Engineer: What surface of the target, a DUF771 domain-containing protein from Carnobacteriaceae, does this antibody Fv cover?

Analyst: A patch of helices and loops where aromatic and charged side chains mingle. All structures and binding effects here are computed, not measured.

Engineer: The target is MQTLDIQVQVPEDHVLIKRTELDELKNNDLTGKVWEMKDLSQATRRSADWLKEYILYPYRSDLEAFVKYPRGKGDRWKFGAKQMSRWLEDHLEEVM

The starting design is VH: QVQLVQSGAEVKKPGSSVKVSCKASGYTITFSFMHWVRQAPGQGLEWIGYIFPYEDKIEYNQKFKDKATITADESTNTAYMELSSLRSEDTAVYYCARILIKESYWGQGTLVTVSS VL: DIQMTQSPSTLSASVGDRVTITCSASSSVFDIHWYQQKPGKAPKLLIYTTSKLASGVPARFSGSGSGTEFTLTISSLQPDDFATYYCHQFETKPWTFGQGTKVEVK

Co-folded model of the target and the binder:
């Protein structure tokens, strides 16, 4: 059996990664995603009531730029996922 | 500066009622939870309940559901707790508190003494 | 309801002693607070979220633990530390406190 050895150069602005690693990176990218309360609860491992009492209302002035606070019956919480995740990382002492 | 100032001590007869006030300054009670906690003489702390005025939400510890009534007046930035049908075992210091993650603010306490 | 049980209920100690107070939860909690209370005063937040010192609290205080078992430690007891200490779970309502640990002079 004969084989042909070929050298293929990876461009300087590119890297080789496994497809599974690329898929994982794409799944973890929060850009443009909107969270609901369930997503925030999963990310923080805190109940909705806990989050309201300790995070969402105490830090309303910080968060209202990317958090939609419900204004009445049937209105739902919405969070900019990337912005909320970044805020949580900057406030780990409050959340964790 | 956040400050909670409670009404003065009360001496009450069994069967009467009392209303304890808690005036907040340095923040608005509208968007905050105000908790009530009691401490019987020589005893530990017991949570009574809270009010969250923005949502008109009030929760009570089941032990106090028929004893305490928690209200708030947003125009005066003041929370209230009324105790009804007072008995000697209701004798305690009653605190209002704003409890956050990194900080807690407590009123100075109101001694309610129930005696014949 | 989550019950909090402190041990010991009373502790006699001398200035300079290492003091350890434990708090057991009846079911797992993420974090607890520790409060210090002196006679005639409101409780004062000492440790938040299990291990973090509240503002102005001396470094001789430390907290640790997870799940159902938590510990408050005073590495070298000072005269100002004679007080009653309470653990507090704030994860679910009703909020519950430990029964208290009175640290008194030996």
């Amino acid at each position: 059996m004969q084989t042909l050895d070929i050298q293929v150069q990876v461009p300087e602005d590119h890297v080789l990664i496994k497809r599974t690693e690329l898929d994982e990176l794409k799944n973890n990218d929060l850009t443009g995603k909107v969270w609901e309360m369930k997503d925030l609860s999963q990310a923080t491992r805190r109940s909705a009531d806990w989050l309201k009492e300790y995070i969402l209302y105490p830090y309303r002035s910080d968060l209202e730029a990317f958090v939609k606070y419900p204004r009445g019956k049937g209105d739902r919480w919405k969070f900019g996922a990337k912005q909320m995740s970044r805020w949580l990382e900057d406030h780990l002492e409050e959340v964790m | 500066q956040v400050q909670l100032v409670q009404s003065g001590a009360e001496v009450k007869k069994p069967g009467s009622s009392v209303k304890v006030s808690c005036k907040a300054s340095g923040y608005t009670i509208t968007f905050s939870f105000m908790h009530w906690v009691r401490q019987a003489p020589g005893q530990g702390l017991e949570w009574i309940g809270y009010i969250f005025p923005y949502e008109d939400k009030i929760e009570y510890n089941q032990k106090f559901k028929d004893k305490a009534t928690i209200t708030a007046d947003e125009s005066t930035n003041t929370a209230y707790m009324e105790l009804s049908s007072l008995r000697s075992e209701d004798t305690a210091v009653y605190y209002c508190a704003r409890i956050l993650i990194k900080e807690s603010y407590w009123g100075q306490g109101t001694l309610v003494t129930v005696s014949s | 309801d989550i019950q909090m049980t402190q041990s010991p209920s009373t502790l006699s100690a001398s200035v300079g002693d290492r003091v350890t107070i434990t708090c057991s939860a009846s079911s797992s909690v993420f974090d607890i607070h520790w409060y210090q209370q002196k006679p005639g005063k409101a409780p004062k937040l000492l440790i938040y979220t299990t291990s973090k010192l509240a503002s102005g609290v001396p470094a001789r205080f430390s907290g640790s633990g997870s799940g159902t078992e938590f510990t408050l430690t005073i590495s070298s007891l000072q005269p100002d530390d004679f007080a009653t200490y309470y653990c507090h779970q704030f994860e679910t309502k009703p909020w519950t406190f430990g029964q208290g640990t009175k640290v008194e002079v030996k």

HC and LC mark the antibody's heavy and light chains, each numbered sequentially. What does HC F33L do? Phe33, in CDR-H1, rests against target Glu53.

Analyst: The variant ranks far lower, with no reliable binding arrangement predicted. Leucine may lack the flat surface this spot needs.

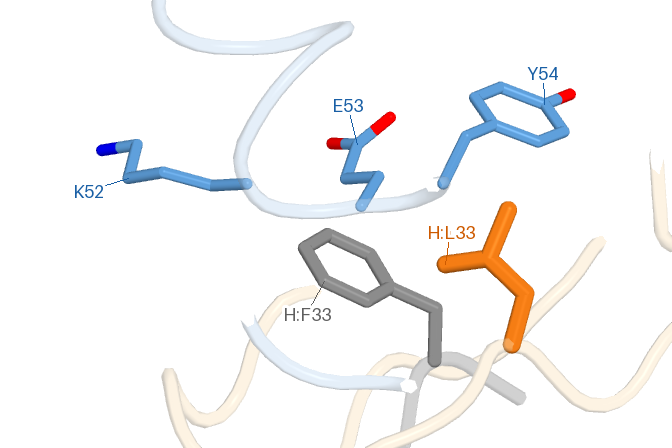
HC F33L by target Lys52, Glu53 and Tyr54, with the old side chain gray, the new one orange and target residues blue. Dashes in these pictures mark polar contacts in a single prediction; a bond that most other predictions lack is treated as absent in the text.

Engineer: And HC K57S? This CDR-H2 lysine pairs with target Asp49 but also lies near target Lys52.

Analyst: The ranking holds level. Serine makes no lasting contact, and HC Glu59 no longer sits near target Asp49. Lost attraction and relieved repulsion may cancel.

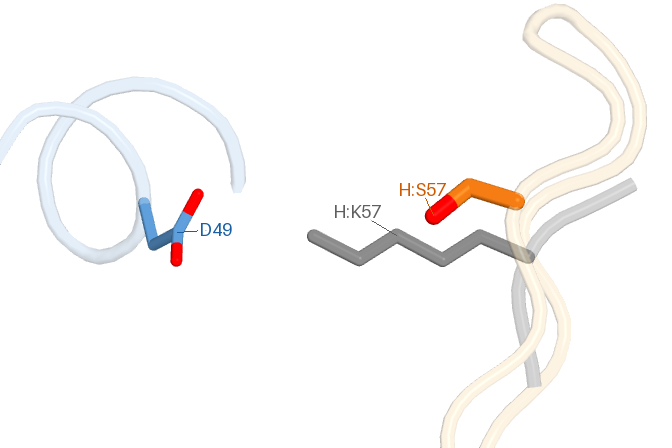
HC K57S by target Asp49.

Engineer: LC Glu91, in CDR-L3, grazes target Trp50. What about E91Q?

Analyst: It ranks about the same. Glutamine only brushes target Arg46 and Trp50, so charge here seems to matter little.

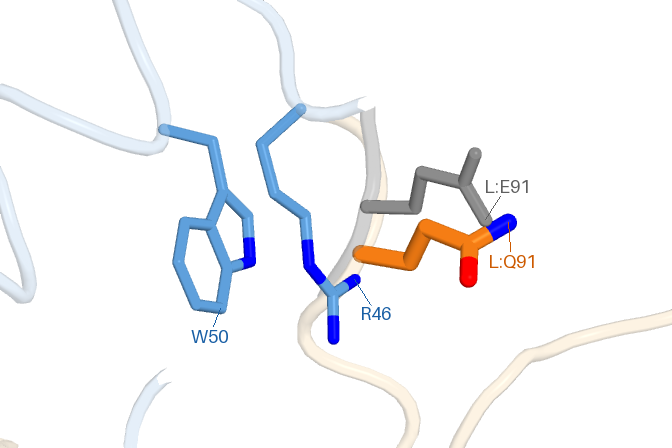
LC E91Q by target Arg46 and Trp50.

Engineer: LC F30N replaces a CDR-L1 ring lying against target Arg45 and Arg46. What follows?

Analyst: Little changes in rank. Asparagine just skims both arginines, suggesting that the ring is dispensable.

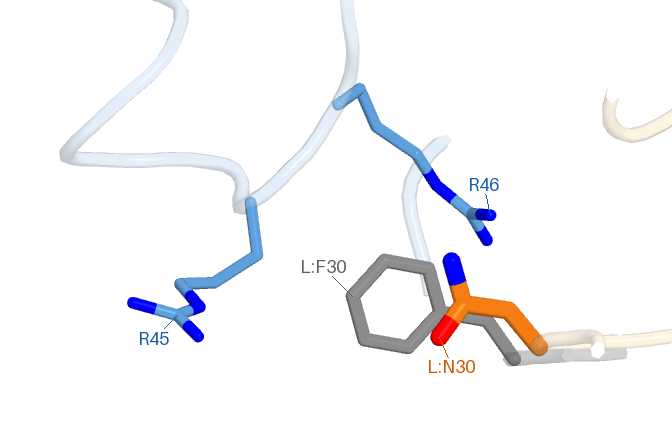
LC F30N by target Arg45 and Arg46.

Engineer: How does HC F33M fare, in place of the ring against target Glu53?

Analyst: It ranks much lower, and the model cannot place the antibody with confidence. A flexible hydrophobic chain apparently cannot stand in for the ring.

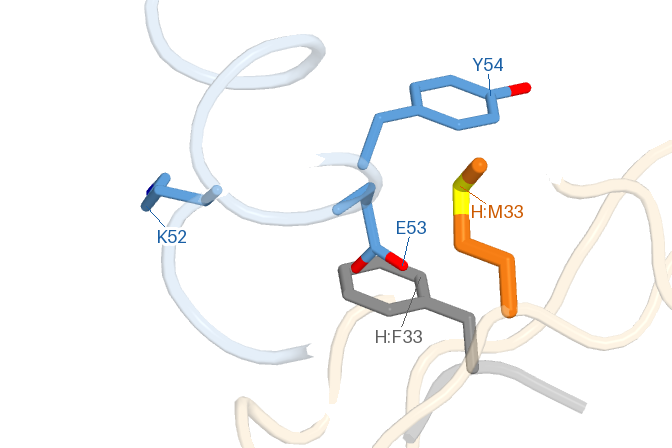
HC F33M by target Lys52, Glu53 and Tyr54.

Engineer: HC Phe52, in CDR-H2, leans on target Tyr57. What happens with F52W?

Analyst: The rank falls steeply, and no trustworthy complex emerges. The larger indole may not fit.

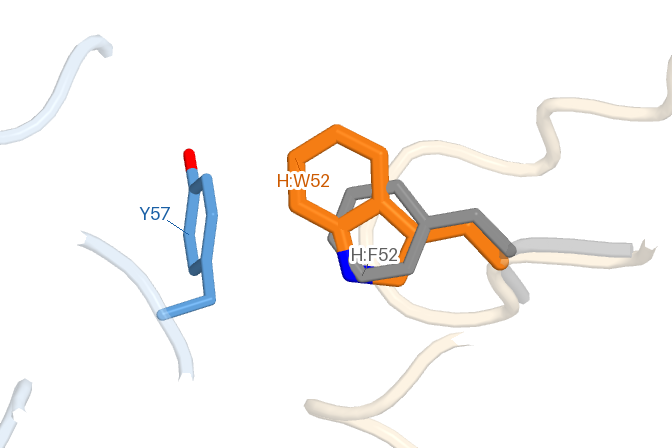
HC F52W by target Tyr57.

Engineer: What about HC F31G, removing a CDR-H1 ring that meets target Arg60?

Analyst: The variant roughly ties with the starting design. Glycine grazes target Tyr57, and HC Glu59 is no longer near target Asp49. The ring's contact probably adds little.

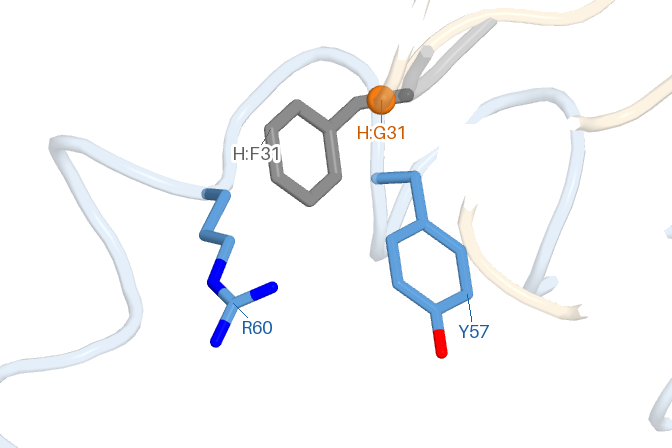
HC F31G by target Tyr57 and Arg60.

Engineer: HC Ile101, in CDR-H3, nestles against target Trp50, Tyr54 and Glu94. And I101R?

Analyst: It ranks lower. Arginine keeps those contacts, adding a salt bridge to target Glu94 and hydrogen bonds to the backbone of target Glu93 and Glu94, while HC Lys102 stops pressing against that Glu94. The added bonds don't explain the drop; partly burying a charge beside aromatic rings may cost more than they repay.

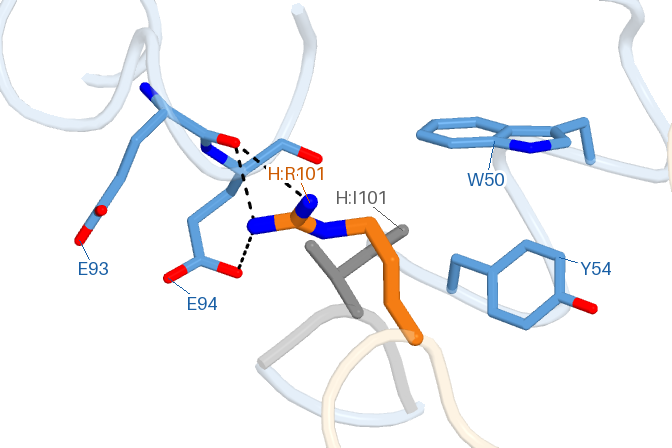
HC I101R by target Trp50, Tyr54, Glu93 and Glu94.

Engineer: HC Glu55 forms a salt bridge with target Lys52 and a hydrogen bond with target Tyr57. What does E55Y do?

Analyst: It ranks far lower, leaving the binding geometry uncertain. Losing the charge pair, adding bulk, or both could be responsible.

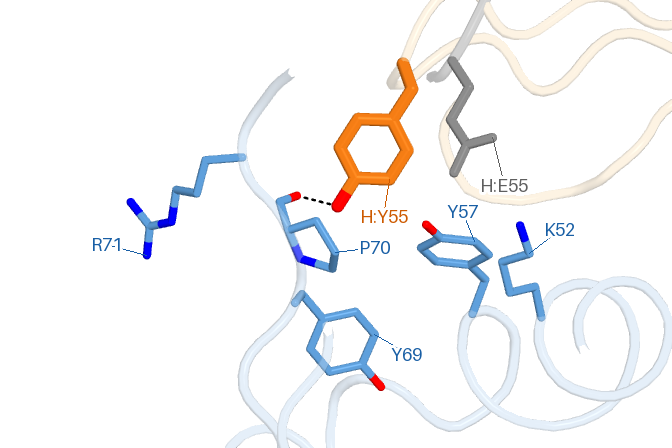
HC E55Y by target Lys52, Tyr57, Tyr69, Pro70 and Arg71.

Engineer: And HC K102H? The lysine forms salt bridges with target Glu93 and Glu94 and lies against the latter.

Analyst: There is no real shift in rank. Histidine still touches target Glu94, but both bridges go, as does HC Phe31's contact with target Arg60. Those bridges may be too exposed to water to contribute much.

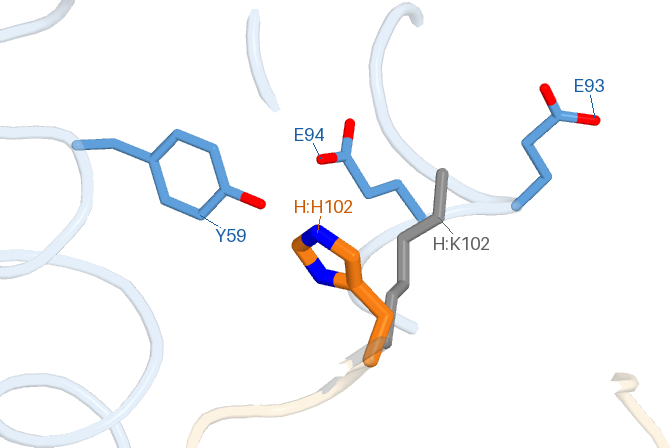
HC K102H by target Tyr59, Glu93 and Glu94.

Engineer: What about HC F52L, at the ring leaning on target Tyr57?

Analyst: This ranks higher and becomes the working design. Leucine keeps that contact. HC Phe33 now reaches target Lys52, and HC Tyr54 meets target Tyr69 and hydrogen-bonds to its backbone, though HC Lys57 loses its bridge to target Asp49. A smaller side chain plausibly lets its neighbors settle closer, consistent with the tryptophan result.

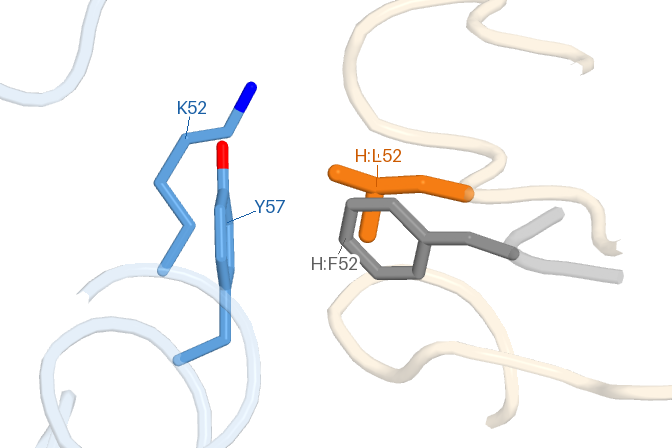
HC F52L by target Lys52 and Tyr57.

Engineer: How do HC I101L and LC F30Q fare together? The isoleucine touches target Trp50, Tyr54 and Glu94, and the phenylalanine now touches just target Arg46.

Analyst: The pair ranks higher, and both substitutions enter the working design. Leucine retains target Tyr54 and Glu94 but not Trp50, while glutamine lies against target Arg46. The contacts don't explain the gain, and neither substitution can be credited alone.

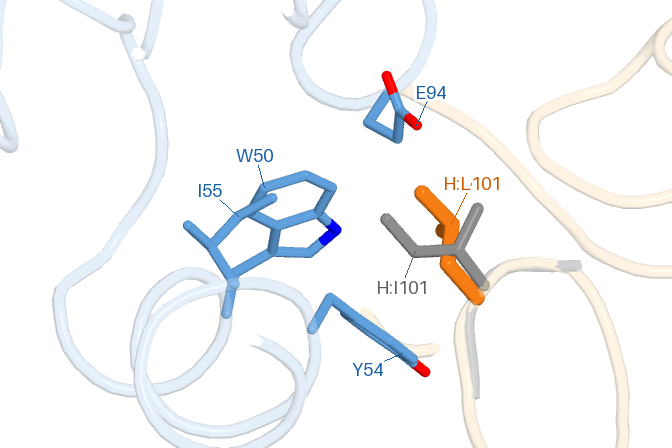
HC I101L by target Trp50, Tyr54, Ile55 and Glu94.

Engineer: HC Phe33 now spans target Lys52, Glu53 and Tyr57. What does F33G do?

Analyst: The variant ranks far below the working design. Glycine holds no stable contact, HC Leu100 leaves target Pro58, and HC Lys102 stops pressing on target Glu94. HC Phe31, Tyr54 and Lys57 gain contacts with target Tyr57, the Pro70 backbone and Asp49, respectively, but these apparently cannot offset the missing ring.

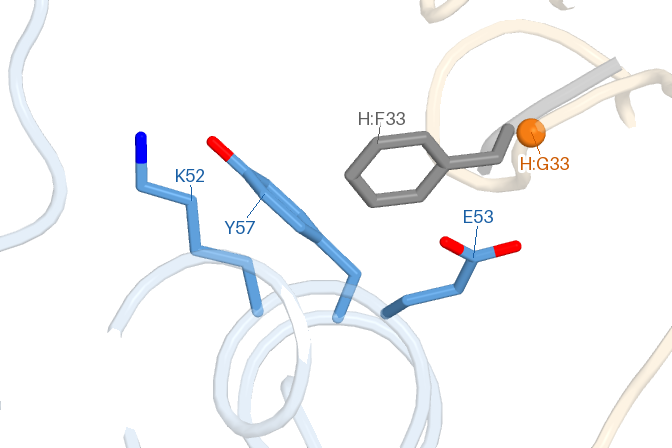
HC F33G by target Lys52, Glu53 and Tyr57.

Engineer: And HC F33Y, at that same ring?

Analyst: It ranks about level, so phenylalanine stays. Tyrosine covers target Lys52 and Glu53, though not Tyr57. Among the residues tried here, only aromatic ones hold the rank, pointing to a need for a flat ring.

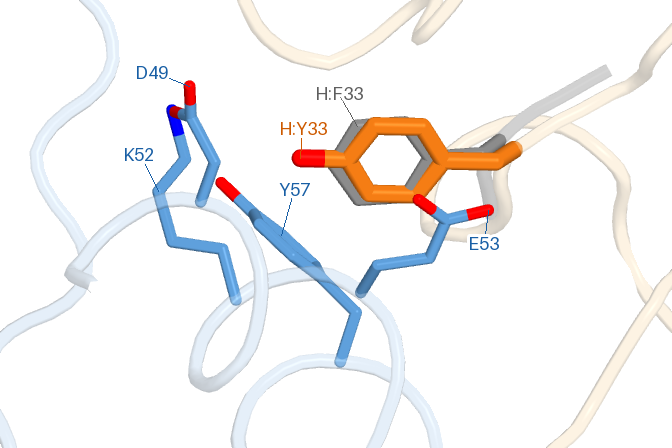
HC F33Y by target Asp49, Lys52, Glu53 and Tyr57.

Engineer: What about HC L101V with LC K52H? The leucine contacts target Tyr54 and Glu94, and the CDR-L2 lysine hydrogen-bonds to the backbone of target Glu93.

Analyst: Together they rank lower. Valine keeps both contacts, while histidine finds no consistent partner. The lost hydrogen bond or valine's shorter reach could be the cause; this variant cannot separate them.

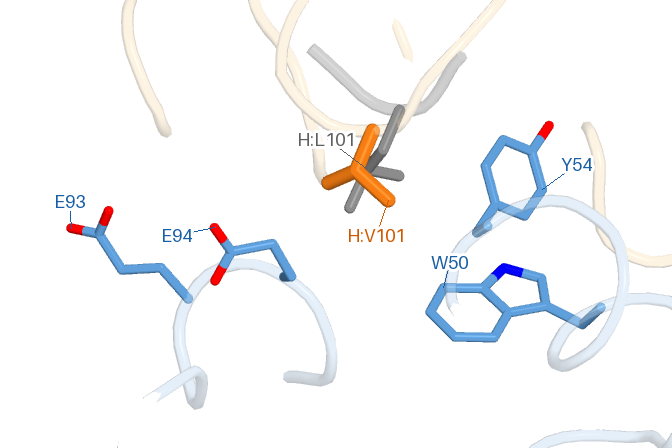
HC L101V by target Trp50, Tyr54, Glu93 and Glu94.

Engineer: HC Ile99, in CDR-H3, only brushes target Glu53 and Tyr54. What does I99R do?

Analyst: It ranks higher and joins the working design. Arginine lies against both, forming a salt bridge with target Glu53 and a hydrogen bond with target Tyr54. HC Phe31, Phe33 and His35 gain close contact with target Tyr57, Asp49 and Glu53, respectively. HC Lys102 lets go of target Glu94, and LC Trp95 of target Glu53. Arginine probably fills underused space while meeting an opposite charge, whereas at HC 101 it displaced a hydrophobic residue that was already well seated.

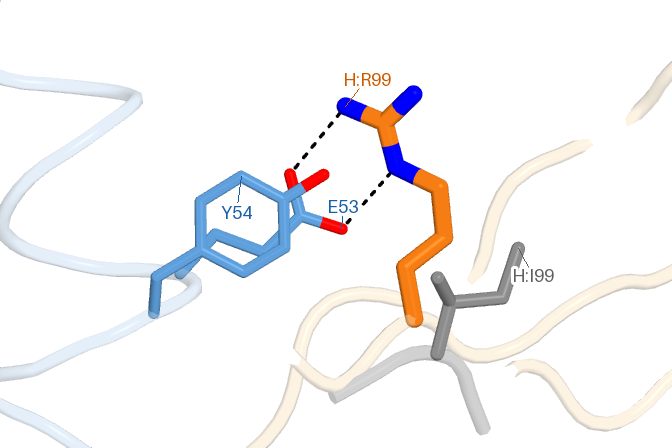
HC I99R by target Glu53 and Tyr54.

Engineer: Which design is best overall?

Analyst: The one carrying HC F52L, I99R and I101L with LC F30Q. It ranks far higher than the start, and its interface is predicted with confidence.

Its sequence is VH: QVQLVQSGAEVKKPGSSVKVSCKASGYTITFSFMHWVRQAPGQGLEWIGYILPYEDKIEYNQKFKDKATITADESTNTAYMELSSLRSEDTAVYYCARRLLKESYWGQGTLVTVSS VL: DIQMTQSPSTLSASVGDRVTITCSASSSVQDIHWYQQKPGKAPKLLIYTTSKLASGVPARFSGSGSGTEFTLTISSLQPDDFATYYCHQFETKPWTFGQGTKVEVK

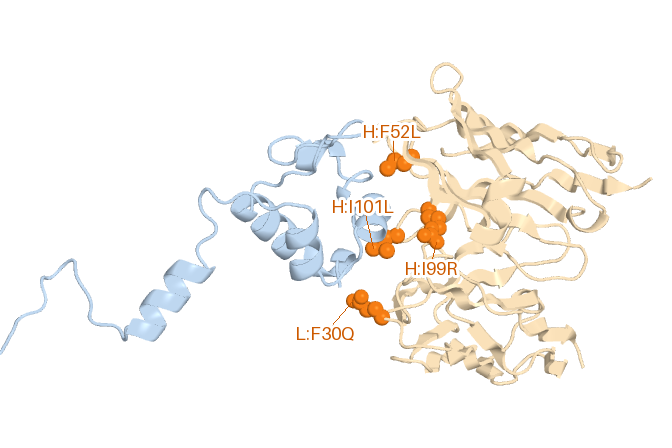
The final complex, with the target pale blue, the binder pale orange and side chains that differ from the start as orange spheres.

Engineer: So what does this target want from a binder?

Analyst: The predictions favor a close fit around target Lys52, Glu53, Tyr54 and Tyr57. That means an aromatic ring at HC 33, a compact leucine at HC 52, glutamate at HC 55 to pair with target Lys52, and arginine at HC 99 to pair with target Glu53, which HC His35 also hydrogen-bonds.

Leucine at HC 101, glutamine at LC 30 and lysine at LC 52 are reasonable to keep, though their support comes from paired substitutions. HC 31, 57 and 102 and LC 30 and 91 each tolerate the single replacement tried.

The predictions argue against losing the ring at HC 33, or placing tryptophan at HC 52, tyrosine at HC 55 or arginine at HC 101. An extra salt bridge seems to help only where the side chain also suits its surroundings.